The site considered here, on a ribbon-helix-helix domain-containing protein from Rhodospirillales, posed an awkward chemical problem. Much of it lay along strands, where small residues were mixed with long, charged arginines. Polar groups like these are comfortable in water, so a binder has to repay the cost of removing that water as it covers them.

Target sequence: MKLDRRIPRSLDEMADLSSLAAPPAVVTRSLTIGGRRASLRLEATIWDGLKDIAQSQGKSLEALCAEIHDSRTEGIPFATSVRVYVLNHFRSTAAGSTTLVA

The starting binder was a 94-residue helical minibinder: SLAERARRNLEENKKIVKEIKKKADEYFKAGKISKSDLDFIKEAADQQLEGIPPVSAAEMLLELFDLFKDYPGLFEIVKKIARKNGYGELAENQ

All structures and effects on binding below came from structure prediction, so they are presumably sensible estimates, but none was measured. The starting binder could not be placed reliably on the target.

## Design 1: F40L and E63D

F40L in the binder's second helix and E63D in its third were together predicted to be damaging. One replaced an aromatic ring with a branched aliphatic group, and the other shortened an acid. Neither this design nor its parent had a dependable position on the target, so contacts could not explain the decline.

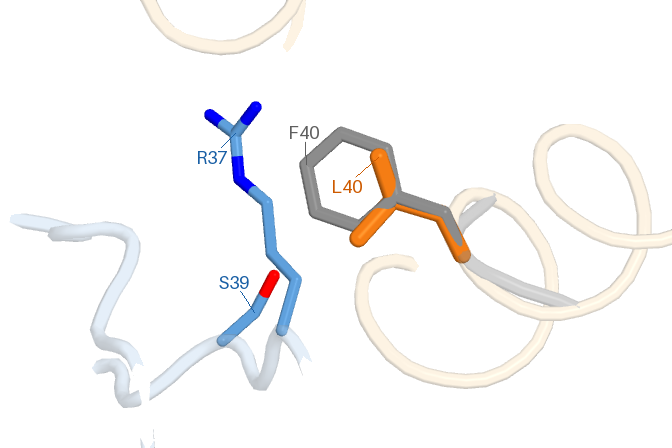
F40L near target R37 and S39, with the old binder laid onto the new pose; close-ups show the old side chain in gray, the new in orange and target residues in blue. Dashes in these pictures mark polar contacts in a single prediction; the text goes by what most predictions agree on, which may be fewer bonds.

## Design 2: F40M, Q47G and E63R

Applied to the starting binder, F40M, Q47G and E63R were predicted to destabilize the complex. The binding mode remained unresolved. Glycine tends to weaken helices and E63R reversed a charge, but neither could be singled out as the cause.

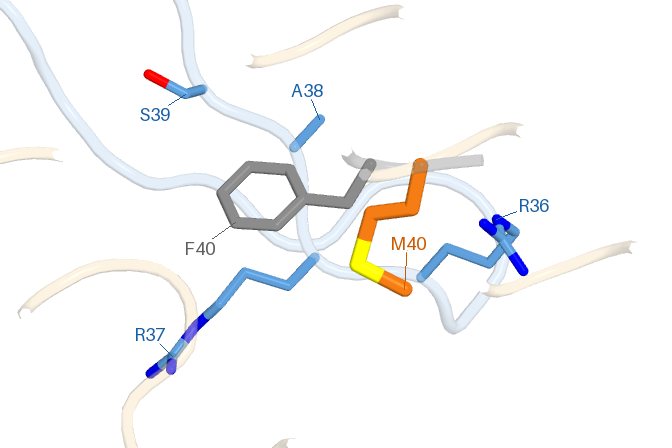
F40M beside target R36, R37, A38 and S39.

## Design 3: D39N, E43F and E63D

The combination of D39N, E43F and E63D was also predicted to be damaging relative to the start. It removed two negative charges from the binder's second helix and shortened an acid on the third, without producing an interface reliable enough to interpret.

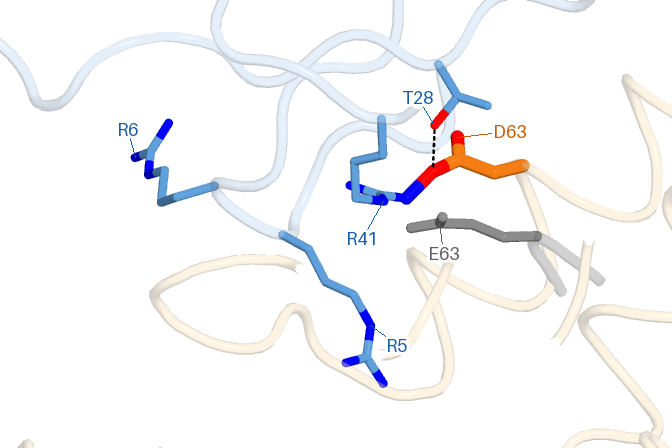
E63D with target R5, R6, T28 and R41.

## Design 4: F40A and D66H

Pairing F40A with D66H was predicted to destabilize the complex. Alanine gave up most of the nonpolar surface at binder position 40, although the uncertain placement left it unclear whether that mattered. The starting binder remained the best design so far.

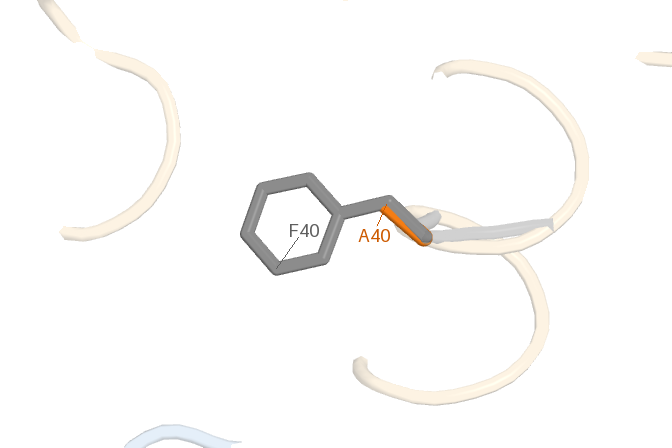
F40A, with the old binder laid onto the new pose and no target residue close enough to draw.

## Design 5: I52P and L67F

I52P and L67F were predicted to stabilize the complex greatly, and the binder now took up a well-defined position. Its P52, in the loop between the second and third helices, rested against target V26 and E43 and hydrogen-bonded through its backbone to target R41. Its F67, on the third helix, lay across target T28, R29, S30 and S39.

A broad, flat ring plausibly suited a strand surface rich in short side chains, while proline may have held the loop in a useful shape. Their contributions could not be separated. Both substitutions were carried forward in the new best design so far.

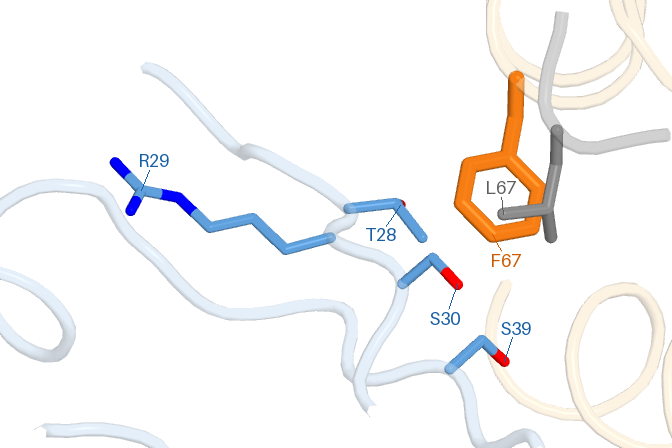
L67F with target T28, R29, S30 and S39.

## Design 6: F40R, E43Y and E50F

Against design 5, F40R, E43Y and E50F were predicted to be severely damaging. Binder F40 had covered target S30, R37, A38 and S39. Binder E43 had touched target A38 and hydrogen-bonded to the backbone of target S39, while binder E50 had leaned on target P77.

Afterwards the binder had no dependable placement. Putting an arginine beside target R37 may have caused repulsion, and tyrosine may have been unable to reproduce the glutamate's hydrogen bond.

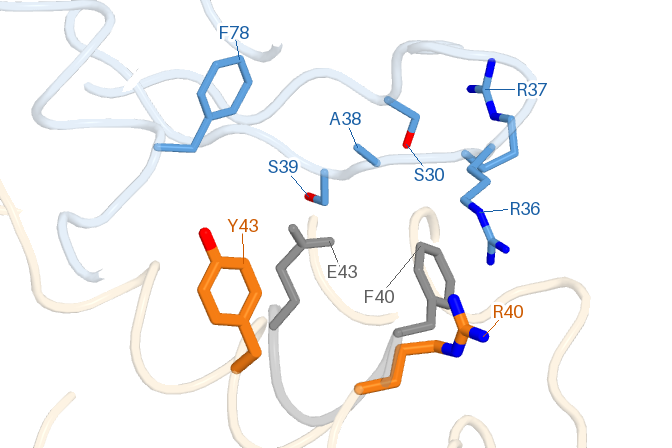
F40R and E43Y among target S30, R36, R37, A38, S39 and F78.

## Design 7: E50Q, E63R and Y71W

A large destabilization was predicted for E50Q, E63R and Y71W. Previously, binder E63 had formed a salt bridge with target R41, binder E50 had contacted target P77, and binder Y71 had grazed target S30 and R37. The new binding mode was uncertain. Charge reversal opposite target R41 was the most obvious suspect, though it was never tested alone.

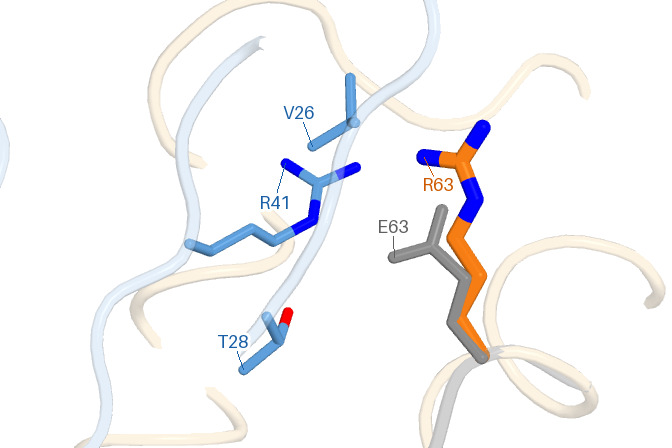
E63R near target V26, T28 and R41, with the variant laid onto the earlier design's pose.

## Design 8: K15R and S36D

K15R and S36D were predicted to be tolerated, with essentially no change. Binder position 15 made no lasting target contact with either side chain. At binder position 36, a hydrogen bond to target R37 became a salt bridge. Exposed ion pairs often gain little over their interactions with water, which may explain the flat result. Design 5 stayed the best design so far.

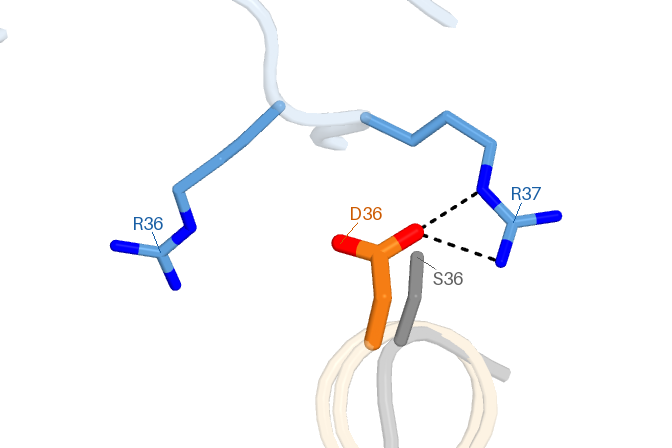
S36D beside target R36 and R37.

## Design 9: P54W and Y71W

Introducing two tryptophans, P54W and Y71W, was predicted to be damaging. Binder W71 settled against target R37, which the tyrosine had only brushed, but W54 lost the proline's contact with target R41.

The effects spread. Binder P53 gained contact with target V26, while binder P52 lost both its hydrogen bond to target R41 and its packing against target E43. Binder F40 also left target S39. Disturbing the loop probably cost more than the new contacts returned.

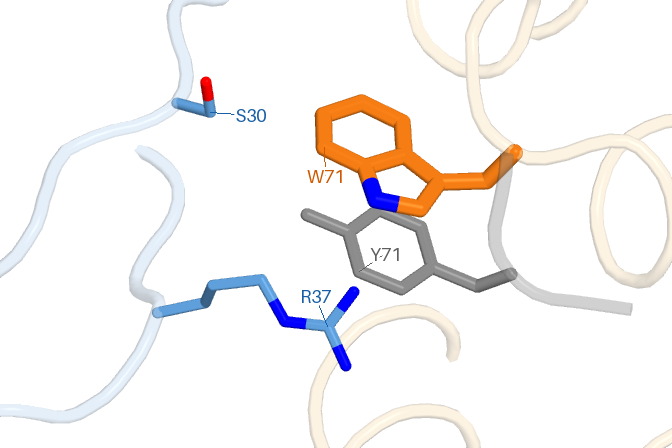
Y71W with target S30 and R37.

## Design 10: Q47D and G51W

Q47D with G51W was predicted to destabilize the complex. Binder Q47 had hydrogen-bonded to the backbone of target S39 and R41 and to the S39 side chain, while packing against target L40 and R41. Aspartate kept only the side-chain hydrogen bond and the R41 packing. Binder W51 gained a hydrogen bond from its backbone to target R83, which glycine had scarcely reached.

An amide can both donate and accept hydrogen bonds along a strand, whereas a carboxylate only accepts and is costlier to bury. That difference may have outweighed the gain in the loop.

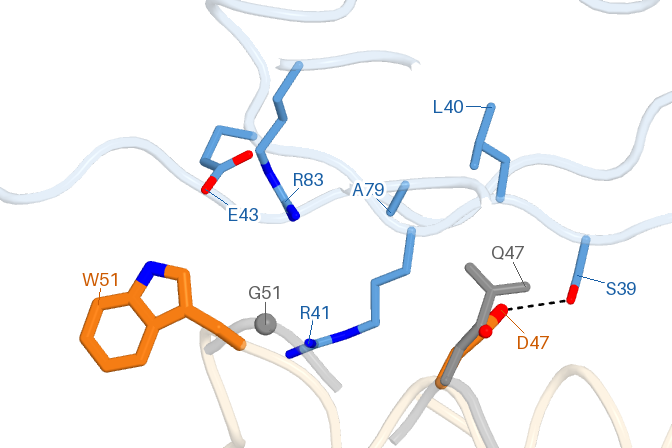
Q47D and G51W with target S39, L40, R41, E43, A79 and R83.

## Design 11: G51Q and P53Y

The loop substitutions G51Q and P53Y were predicted to be strongly damaging, and left the binder without a clear position. Binder G51 and P53 had made only glancing contact with target R83 and R41, respectively, so lost contacts hardly explained it. Removing the proline may have changed the loop's shape.

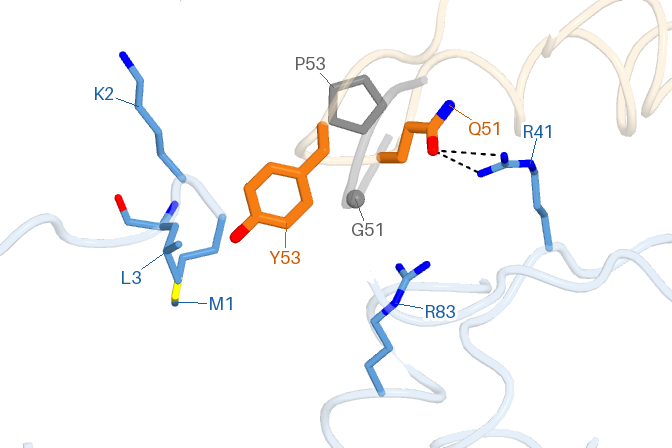
G51Q and P53Y with target M1, K2, L3, R41 and R83.

## Design 12: S36T and Q47W

S36T and Q47W were predicted to destabilize the complex severely. Binder S36 had hydrogen-bonded to target R37, and Q47 had been tied to the target strand at S39 and R41. No reliable arrangement remained. Threonine retained a hydroxyl, so the likelier problem was a bulky indole in the space that had held a slender amide.

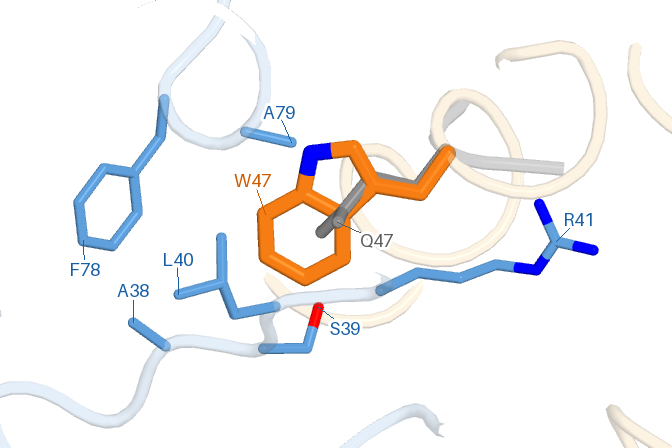
Q47W near target A38, S39, L40, R41, F78 and A79, with the variant laid onto the earlier design's pose.

## Design 13: A6R, E12Q and Q48K

Heavy damage was predicted from A6R, E12Q and Q48K, and the interface became undefined. Of the original binder residues, only Q48 had consistently touched the target, at R41. Lysine there may have repelled the arginine. All three substitutions also made the binder more positive, a plausible disadvantage at this arginine-rich site.

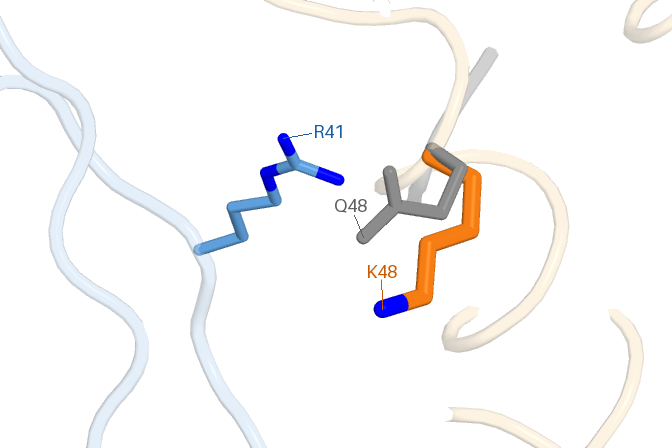
Q48K beside target R41.

## Design 14: E43R, Q47R and P52S

Together, E43R, Q47R and P52S were predicted to destabilize the complex greatly. They replaced the binder's E43 and Q47, both hydrogen-bonded to the target backbone, along with the proline that had rested on target V26 and E43. The binder could no longer be placed with confidence. Lost hydrogen bonds, added positive charge and a looser loop could all have contributed.

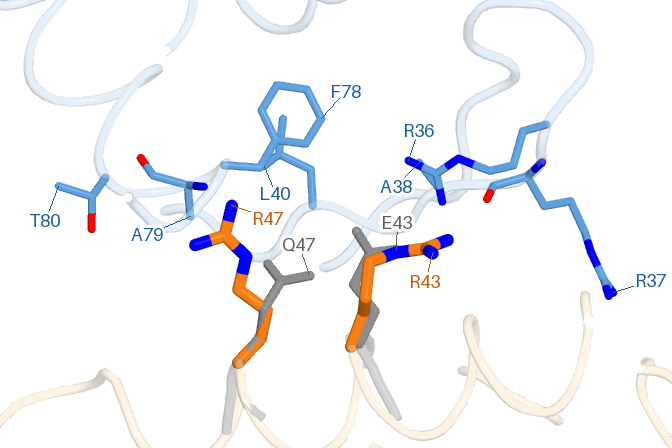
Q47R and E43R near target R36, R37, A38, L40 and F78 to T80, with the variant laid onto the earlier design's pose.

## Design 15: S36D, G51Y and E59A

S36D, G51Y and E59A were predicted to be advantageous over design 5. Binder D36 hydrogen-bonded to target R37 through its backbone, rather than forming the salt bridge seen in design 8. Binder Y51 turned a marginal contact with target R83 into a backbone hydrogen bond. Binder position 59 had no steady contact before or after, and Q47 lost its packing against target L40.

Since S36D had brought no gain alongside K15R, the tyrosine may have helped by restraining the loop. However, W51 had made the same bond in a design that fared worse, and alanine may have favored the third helix, so the credit stayed shared. All three were carried forward in the new best design so far.

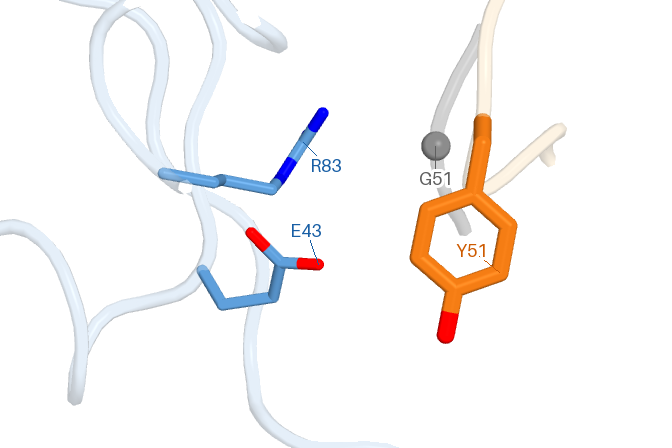
G51Y with target E43 and R83.

## Design 16: D36A and F67V

Compared with design 15, D36A and F67V were predicted to be highly damaging. Binder F67 had spanned target T28, R29, S30 and S39, but valine reached only T28. Binder A36 lost the hydrogen bond to target R37 and barely reached that residue. Elsewhere, binder E43 lost a hydrogen bond to target S39, and binder Q47 stopped packing against target R41. The shrunken footprint suggested that position 67 needed a large side chain, although D36A may have added to the loss.

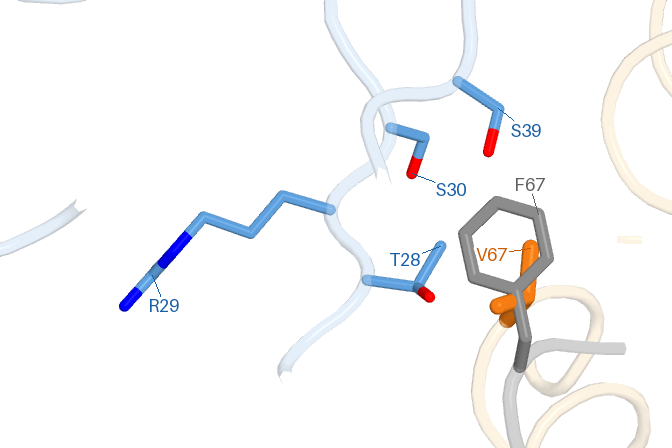
F67V with target T28, R29, S30 and S39.

## Design 17: D37Y and Q47N

The pair D37Y and Q47N was predicted to be tolerated, leaving stability about where it was. Binder position 37 exchanged a salt bridge with target R37 for packing against it. Binder N47 lost the hydrogen bonds to the target backbone but still bonded to target S39 and touched target R41.

Those backbone bonds therefore seemed dispensable here, unless the tyrosine compensated. Aspartate had kept the same contacts in design 10, hinting that its charge, or the accompanying tryptophan, had been the trouble there. Neither substitution was carried forward.

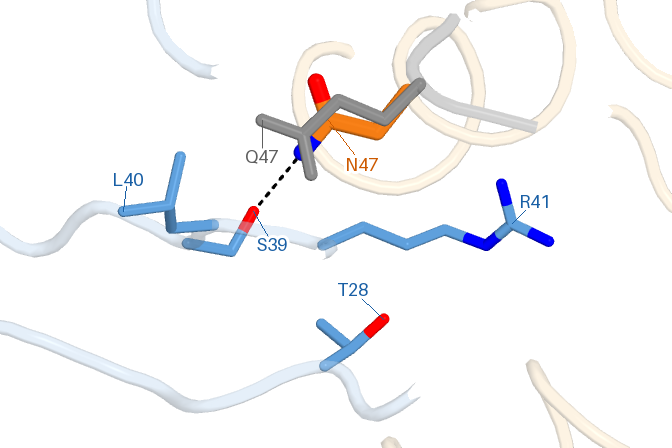
Q47N with target T28, S39, L40 and R41.

## Design 18: D37W, F40K and P52Y

D37W, F40K and P52Y were predicted to destabilize the complex sharply, leaving no trustworthy binding mode. Binder D37 had paired with target R37, F40 had covered target S30, R37 and A38, and P52 had engaged target R41 and E43. Because an aromatic residue had been accepted at position 37 in design 17, suspicion fell more on the lysine near target R37 and on the lost proline.

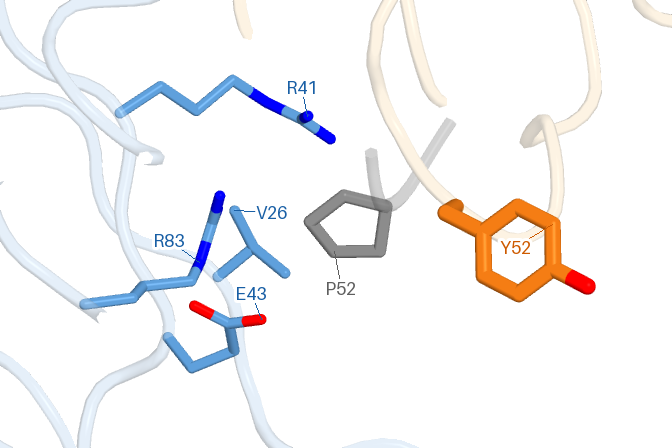
P52Y near target V26, R41, E43 and R83, with the variant laid onto the earlier design's pose.

## What the predictions favored

Design 15 was the best overall, carrying S36D, G51Y, I52P, E59A and L67F. Its interface was confidently modelled, and its complex was predicted to be far more stable than that of the starting binder.

Final sequence: SLAERARRNLEENKKIVKEIKKKADEYFKAGKISKDDLDFIKEAADQQLEYPPPVSAAAMLLELFDFFKDYPGLFEIVKKIARKNGYGELAENQ

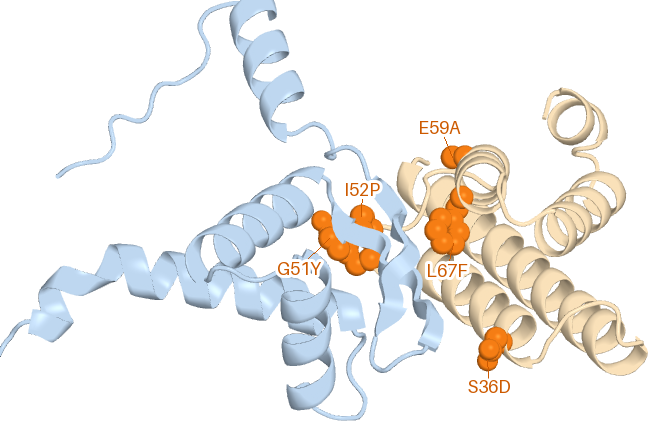
The whole final complex, with the target in pale blue, the binder in pale orange and side chains that differ from the start as orange spheres.

The predictions favored aromatic rings at binder positions 40 and 67, covering the target strands around T28 to S30 and R37 to S39. Alongside them, they favored glutamate at binder position 43 and a neutral amide at 47 to hydrogen-bond with target S39. In the binder loop, the preferred arrangement kept prolines at 52 to 54 near target R41, with the backbone of Y51 reaching target R83. Binder E63 supplied an acidic partner for target R41, while binder D36 and D37 met target R37, with tyrosine a plausible alternative at 37.

The changes to avoid were positive charges facing the target's arginines or neighboring strand (binder positions 40, 43, 47, 48 and 63), a small side chain at 67, a bulky one at 47, and replacement of the loop prolines. Every design combined several substitutions, so each of these preferences remained an inference from predicted complexes.